# Antibody Fv design against a Hyphomicrobiales phage tail protein

The binder covers a surface of the phage tail protein made of two helical stretches and neighboring loops, where acidic side chains lie beside small hydrophobic ones. All structures are predicted, and every outcome comes from comparing computed interfaces, with nothing measured.

Target sequence: MPLIWQNDEIVEVSDEELGPIPGPPPLTVDDYRRAIQAHIDTTARQRNYDSGVTCASYLGSTNTAWAAEATAFVAWRDAVWAHAYTELAAVEAGEREQPTVAEIVDELPAMGWPA

Starting design: VH: QVQLQESGAEVMKPGASVKISCKATGYTSKSNAIEWVKQRPGHGLEWIGEILANVGVIYYNEKFKGKATFTADTSSNTAYMQLSSLTSEDSAVYYCARVNKKGGYWGQGTTLTVSS VL: DIELTQSPATLSVTPGDSVSLSCRASQSVYNKLHWYQQKSHESPRLLIKYATELESGIPSRFSGSGSGTDFTLSINSVETEDFGMYFCQQTYQQPFTFGGGTKLEIK

The two are predicted to dock like this:
């Protein structure tokens, strides 16, 4: 008997209740979080940092250019998560229909690397 | 200007595999999402799935799981769809598309003919 | 899967007529409904996005209305270049789906 999550409980359902083989599970908050983190890491790689964490580690760098990049990147990363949490709250409040992952990623703030 | 250029028409035997490419030029959204669509004569348009190339996320229509496999090469801004175990039901025009709030752009289509 | 039902299947008109094409969804798709035109041997061309937003470069004689389950594409004063197939698409819930189409042809 297949099992599913329902109201924070695992329940047993019959094949008749499932119908055809079910599609993939609904998107979760973790699906959005992982895609946003991947976007952050991809953005860091534009300047040859291995990841967002690696880029952020240069905040105290003695290389002036790397420190400037890290400062701008951290401010941007914080703006990205601020936007994400604002939109999650809007969806939970019924003020916004649930977006696709592509829609959320595409509306994130643009990164402005220092000159 | 955004342009999507697909690979050329293919004639294949049943049981073979084919890989269709979609090279994008111009604006790339943050997700770099590419949609794949099948069109058969008399059957309209079917969404195969999408790849968000810049974030490594892929979604397949359940009807095409096991048939279609998406990959991408972000350095060349090219998406790929592989179709495996070809049958006559796979004979169709295949489109790649990029549709977001800034606009919608479609490749020219790749005609696939599967015949013995 | 969300089914989109387009009507009529074929619409025969004279240039200069005004027409409306219908797309009905089997459940609410909110405003995530898009309209495309496809001429013979061409790729689909986006006309209207998010139910009502005219795509850049599309003539203003095209307009979209509706939300939820009932959507309409309107063409004021049809021109000869407008004949072809019209499809609606929903992008609210995967798998994304298309309507069966309406053929707009010369009477």
């Amino acid at each position: 008997m297949p099992l599913i999550w329902q109201n924070d409980e695992i329940v047993e359902v019959s094949d008749e209740e499932l119908g055809p083989i079910p599609g993939p599970p609904p998107l979760t908050v973790d699906d959005y979080r992982r895609a946003i983190q991947a976007h952050i890491d991809t953005t860091a790689r534009q300047r040859n940092y291995d990841s967002g964490v690696t880029c952020a580690s240069y905040l105290g760098s003695t290389n002036t250019a790397w420190a400037a990049e890290a400062t701008a990147f951290v401010a941007w990363r914080d703006a990205v998560w601020a936007h994400a949490y604002t939109e999650l709250a809007a969806v939970e409040a019924g003020e916004r229909e649930q977006p696709t992952v592509a829609e959320i990623v595409d509306e994130l703030p643009a990164m402005g690397w220092p000159a | 200007q955004v342009q999507l250029q697909e690979s050329g028409a293919e004639v294949m035997k049943p049981g073979a595999s084919v890989k269709i490419s979609c090279k994008a030029t111009g604006y790339t959204s943050k997700s770099n999402a590419i949609e794949w669509v099948k069109q058969r004569p008399g059957h309209g348009l079917e969404w195969i799935g999408e790849i968000l190339a810049n974030v490594g996320v892929i979604y397949y229509n359940e009807k095409f799981k096991g048939k279609a496999t998406f990959t991408a090469d972000t350095s060349s801004n090219t998406a790929y769809m592989q179709l495996s175990s070809l049958t006559s039901e796979d004979s169709a025009v295949y489109y790649c598309a990029r549709v977001n709030k800034k606009g919608g752009y479609w490749g020219q289509g790749t005609t696939l003919t599967v015949s013995s | 899967d969300i089914e989109l039902t387009q009507s009529p299947a074929t619409l025969s008109v004279t240039p200069g007529d005004s027409v409306s094409l219908s797309c009905r969804a089997s459940q609410s798709v909110y405003n995530k409904l898009h309209w495309y035109q496809q001429k013979s041997h061409e790729s689909p061309r986006l006309l209207i996005k998010y139910a009502t937003e005219l795509e850049s470069g599309i003539p203003s004689r095209f307009s979209g209305s509706g939300s939820g389950t009932d959507f309409t594409l309107s063409i004021n004063s049809v021109e000869t270049e407008d004949f072809g197939m019209y499809f609606c698409q929903q992008t609210y819930q995967q798998p994304f789906t298309f309507g069966g189409g309406t053929k707009l042809e010369i009477k």

Numbering is sequential along each chain. Each candidate is built on and compared with the working design, the best so far.

1. Heavy-chain p.Asn100Arg + light-chain p.Tyr30Asp replaces a CDR-H3 asparagine with no consistent target contact and a CDR-L1 tyrosine resting against target Glu97. The pair is strongly disfavored by the calculation and is dropped. The binder can no longer be placed reliably. Trading a ring for a carboxylate beside Glu97 could cause repulsion, but the arginine may also be responsible.

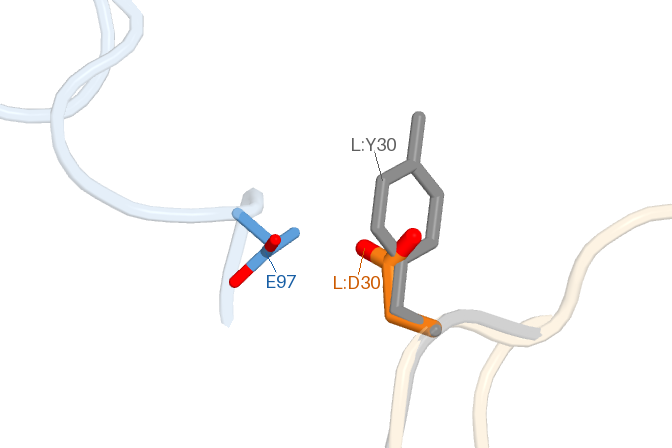
Light-chain p.Tyr30Asp beside target Glu97, overlaid on the earlier pose, with the old side chain gray, the new one orange and target residues blue. These views use one predicted model apiece and draw its polar contacts as dashes; only those that persist from model to model count as bonds in the text.

2. Light-chain p.Asn31Ser shortens a CDR-L1 residue that makes no lasting contact. Predicted binding is improved, and the change is kept. Serine hydrogen-bonds to target Glu97 through both backbone and side chain, while light-chain Tyr50 gains packing against target Glu103. The short hydroxyl probably meets the carboxylate at a distance the amide cannot.

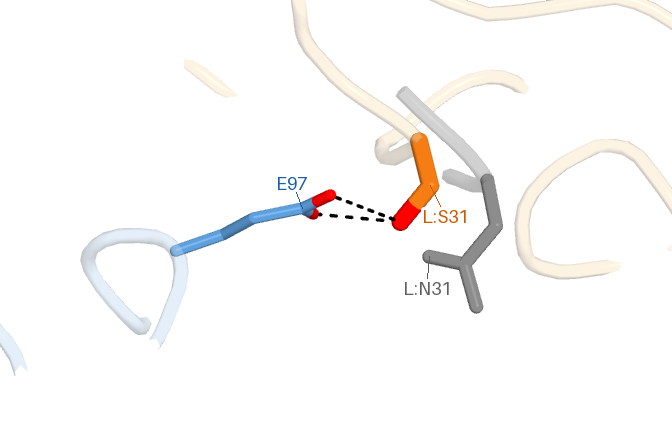
Light-chain p.Asn31Ser with target Glu97.

3. Heavy-chain p.Ser29Pro + light-chain p.Pro95Tyr changes a CDR-H1 serine hydrogen-bonded to target Asp106 and a CDR-L3 proline without a steady partner. The combination is computed to be highly favorable, and both changes enter the working design. Heavy-chain Pro29 only grazes Asp106, light-chain Tyr95 lies against target Pro24, and light-chain Tyr50 loses its packing on target Glu103. Aromatic rings pair well with proline, which may explain the gain, though neither change is isolated.

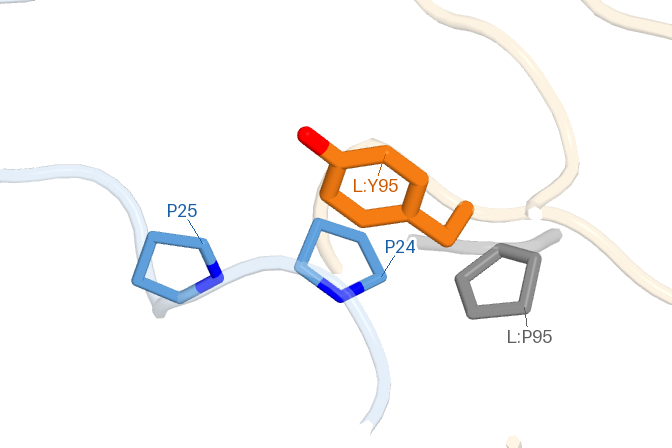
Light-chain p.Pro95Tyr with target Pro24 and Pro25.

4. Heavy-chain p.Ser31Leu alters a CDR-H1 serine that sits against target Ala102 and Val105 and hydrogen-bonds to Asp106 through backbone and hydroxyl. Predicted binding is sharply reduced, so serine stays. No dependable pose emerges. Leucine lacks the hydroxyl and is probably too bulky for a position so close to the helix.

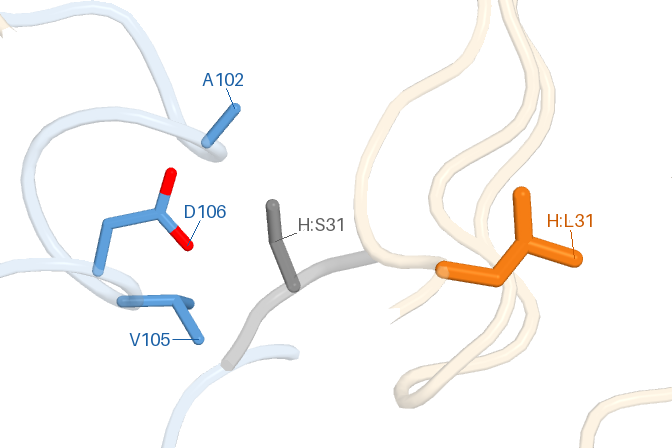
Heavy-chain p.Ser31Leu overlaid on the earlier pose, with target Ala102, Val105 and Asp106.

5. Light-chain p.Lys32Gly removes a CDR-L1 side chain that forms a salt bridge with target Glu103 and a hydrogen bond to the backbone of target Gln98. The calculation strongly disfavors it, and lysine is retained. Glycine holds no contact, the binder shifts, and heavy-chain Asn54 and Val55 lose contacts with target Ala38, His39 and Thr42. The lysine appears to help orient the whole Fv.

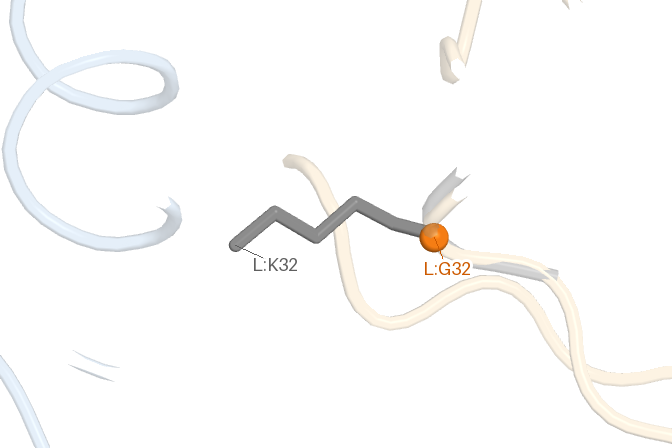
Light-chain p.Lys32Gly, with the old binder overlaid on the new pose and no target residue near enough to draw.

6. Heavy-chain p.Pro29Ser + light-chain p.Gln94Pro replaces the proline grazing target Asp106 and a CDR-L3 glutamine lying against target Leu27, Thr100 and Val101. Predicted binding is essentially unchanged, and the working design stands. Serine recovers its hydrogen bond to Asp106, the new proline finds no partner, and light-chain Phe96 loses contact with Thr100. Gain and loss may cancel, or both may be small.

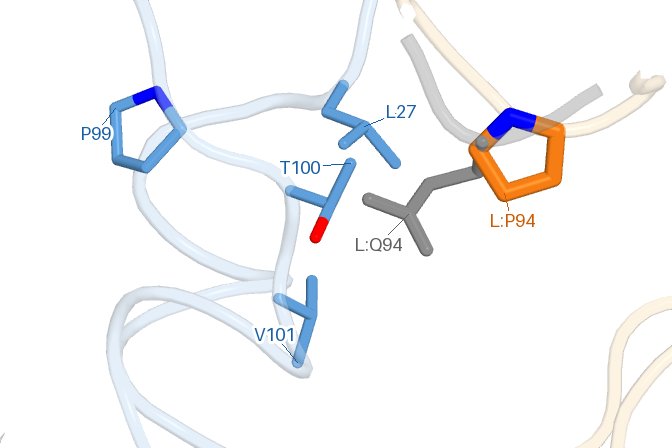
Light-chain p.Gln94Pro with target Leu27, Pro99, Thr100 and Val101.

7. Heavy-chain p.Lys30Asn changes a CDR-H1 lysine that touches target His39, Val105, Asp106 and Leu108 and hydrogen-bonds to the backbones of the last two. This candidate is favored by the calculation and becomes the working design. In a shifted pose, asparagine packs against His39, Val105 and Asp106, bonds to the backbones of Val105 and Leu108, and preserves the bond from its own backbone to Asp106. A compact neutral amide seems well matched to this exposed main chain.

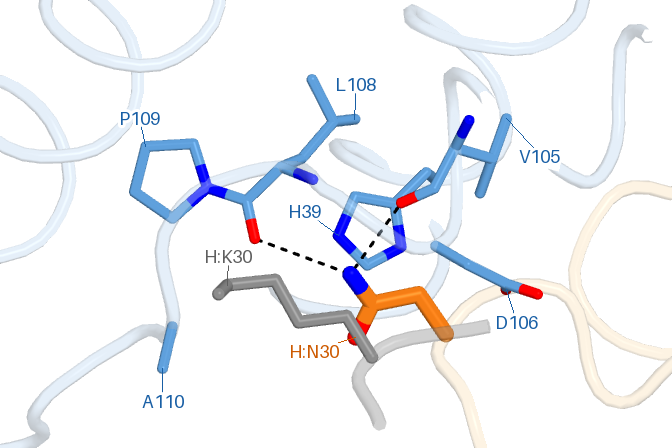
Heavy-chain p.Lys30Asn with target His39, Val105, Asp106, Leu108, Pro109 and Ala110.

8. Heavy-chain p.Leu52Gly + p.Asn100Asp replaces a CDR-H2 leucine covering target Val101 and Ala102 and the CDR-H3 asparagine, which now brushes target Asp106. The result is computed to be very unfavorable, and neither change is kept. Glycine makes no steady contact, aspartate puts negative charge near Asp106, and heavy-chain Val55 leaves target Ala38 as the pose moves. Lost hydrophobic burial and repulsion are both plausible causes.

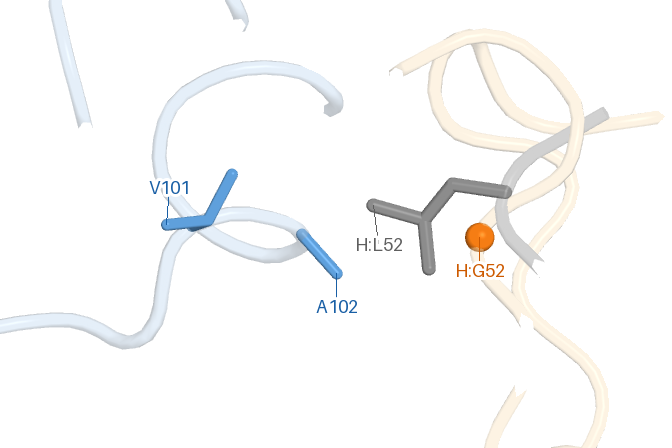
Heavy-chain p.Leu52Gly with target Val101 and Ala102.

9. Light-chain p.Phe96Leu swaps out a CDR-L3 ring that rests on target Thr100. Predicted binding is reduced, so phenylalanine remains. Leucine has no stable contact, and the binder resettles with heavy-chain Tyr59 against target Leu27 and light-chain Gln94 bonded to the backbone of target Val101. These gains apparently do not make up for the ring's longer reach.

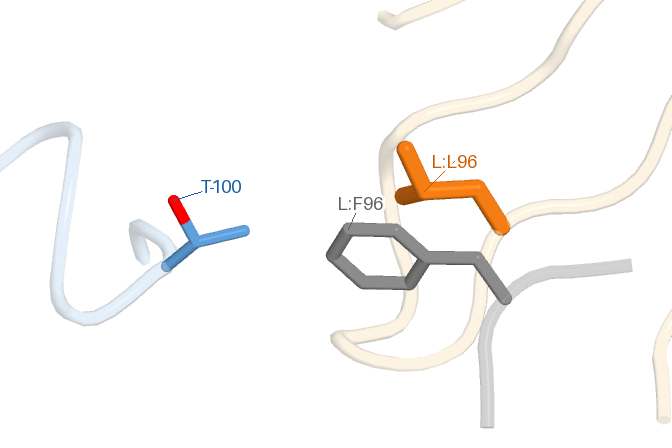
Light-chain p.Phe96Leu with target Thr100.

10. Light-chain p.Lys32Thr puts a short polar residue in place of the lysine linking target Gln98 and Glu103. It is disfavored by the calculation and set aside. The pose shifts, and threonine only skims target Glu97. Together with the glycine result, this suggests that the position needs lysine's length, its positive charge, or both.

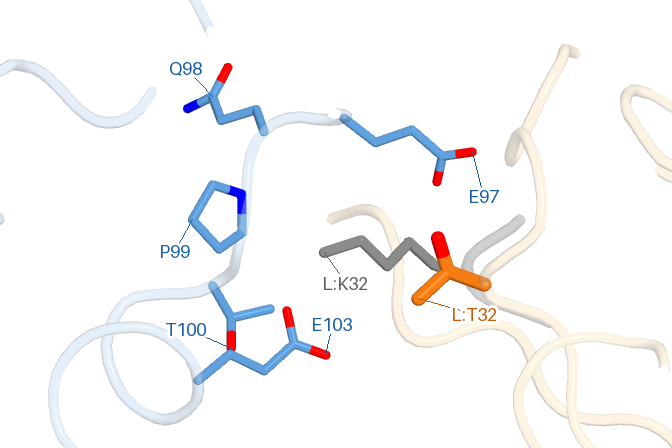
Light-chain p.Lys32Thr with target Glu97, Gln98, Pro99, Thr100 and Glu103.

11. Heavy-chain p.Asn30Asp changes the amide that touches target His39, Val105 and Asp106 and bonds to the Val105 and Leu108 backbones. Predicted binding is greatly reduced, and asparagine stays. Aspartate lies against the like-charged Asp106 without those bonds. As the binder moves, heavy-chain Asn54 gains packing on target Thr42, but light-chain Ser31 loses its backbone bond to target Glu97. With shape nearly conserved, repulsion and the missing hydrogen-bond donor are the likely causes.

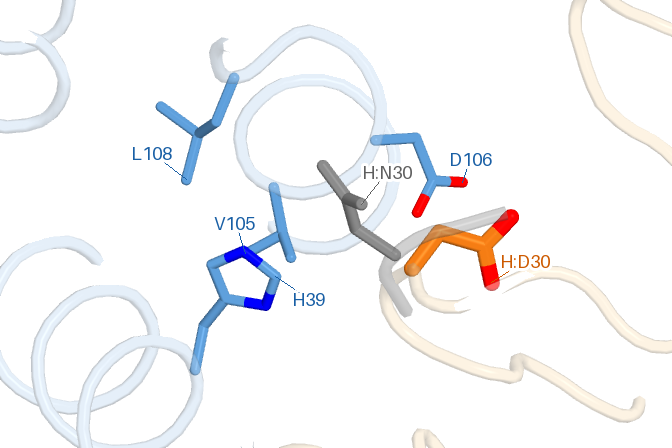
Heavy-chain p.Asn30Asp with target His39, Val105, Asp106 and Leu108.

12. Light-chain p.Tyr95Phe removes the hydroxyl from the ring lying against target Pro24. The change is computed to be about neutral, and tyrosine is retained. Phenylalanine keeps the Pro24 contact despite a shifted pose, suggesting that the ring matters more than its hydroxyl.

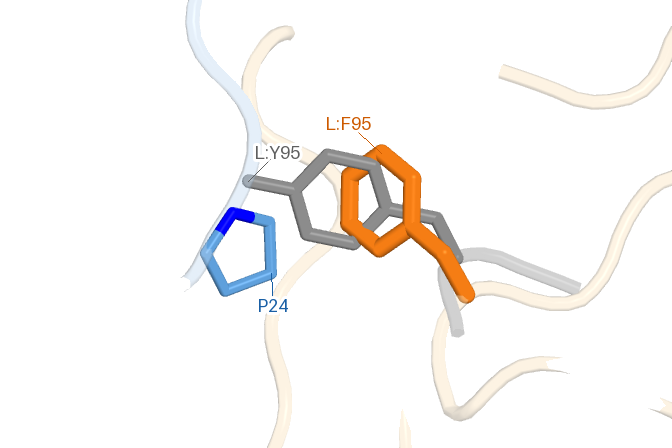
Light-chain p.Tyr95Phe with target Pro24, the old binder overlaid on the new pose.

13. Heavy-chain p.Pro29Ser + light-chain p.Gln94Leu replaces a proline now packed against target Asp106 and a glutamine now without steady contact. The calculation disfavors the pair, and it is dropped. The pose moves, serine again hydrogen-bonds to Asp106, and leucine just reaches target Pro24. The contacts do not clearly explain the loss.

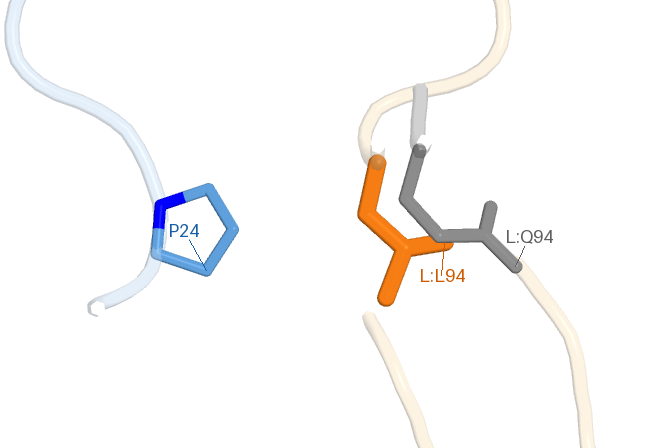
Light-chain p.Gln94Leu with target Pro24.

14. Heavy-chain p.Asn30Ile + light-chain p.Ser31Lys changes the asparagine bonded to target Val105, Asp106 and Leu108 and the serine bonded to target Glu97. Predicted binding is steeply reduced, so neither is adopted. In the altered pose, isoleucine makes only glancing contact with target His39, and lysine finds no partner despite the acidic surroundings. Losing hydrogen bonds on both chains probably explains the decline, though their shares cannot be separated.

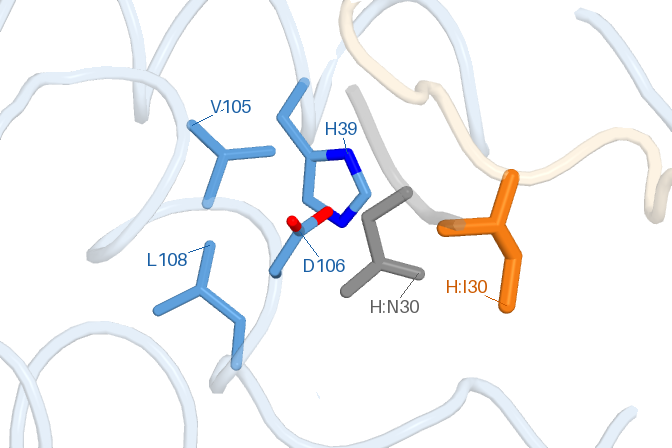
Heavy-chain p.Asn30Ile with target His39, Val105, Asp106 and Leu108.

15. Heavy-chain p.Tyr59Thr shrinks a CDR-H2 residue that lightly touches target Leu27 and Val101. Predicted binding is about the same, and tyrosine stays. Threonine makes no consistent contact, and the pose shifts. The ring seems to contribute little in this design.

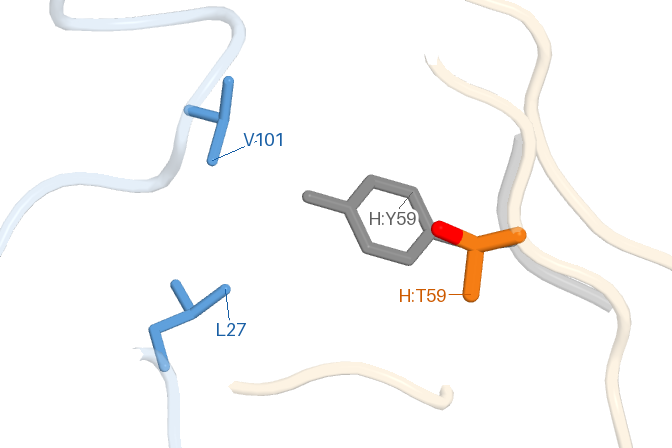
Heavy-chain p.Tyr59Thr with target Leu27 and Val101.

The best design overall is candidate 7, carrying heavy-chain p.Ser29Pro + p.Lys30Asn and light-chain p.Asn31Ser + p.Pro95Tyr. Its predicted binding is greatly improved over the start, and its interface is modelled with confidence.

Final design: VH: QVQLQESGAEVMKPGASVKISCKATGYTPNSNAIEWVKQRPGHGLEWIGEILANVGVIYYNEKFKGKATFTADTSSNTAYMQLSSLTSEDSAVYYCARVNKKGGYWGQGTTLTVSS VL: DIELTQSPATLSVTPGDSVSLSCRASQSVYSKLHWYQQKSHESPRLLIKYATELESGIPSRFSGSGSGTDFTLSINSVETEDFGMYFCQQTYQQYFTFGGGTKLEIK

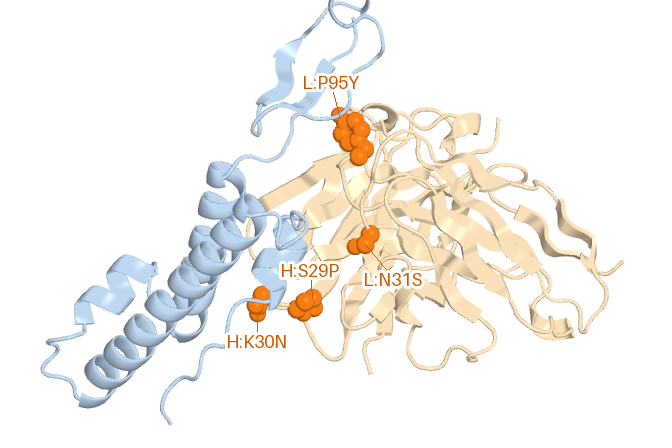
The whole final complex, with the target pale blue, the binder pale orange and side chains that differ from the start as orange spheres.

Against this target, the predictions favor compact hydrogen-bond donors: heavy-chain Asn30 and Ser31 around target Val105, Asp106 and Leu108, and light-chain Ser31 at target Glu97. They also favor a long cationic side chain, light-chain Lys32, reaching target Glu103, and the ring of light-chain Phe96 on target Thr100. Support for an aromatic residue at light-chain 95 against target Pro24, light-chain Tyr30 against target Glu97, and hydrophobic heavy-chain Leu52 over target Val101 and Ala102 is less direct, because it rests on paired changes. Heavy-chain 59 tolerates a smaller residue. The calculations argue against acidic side chains near target Asp106 and possibly Glu97, bulk at heavy-chain 31, and shorter side chains at light-chain 32 or 96.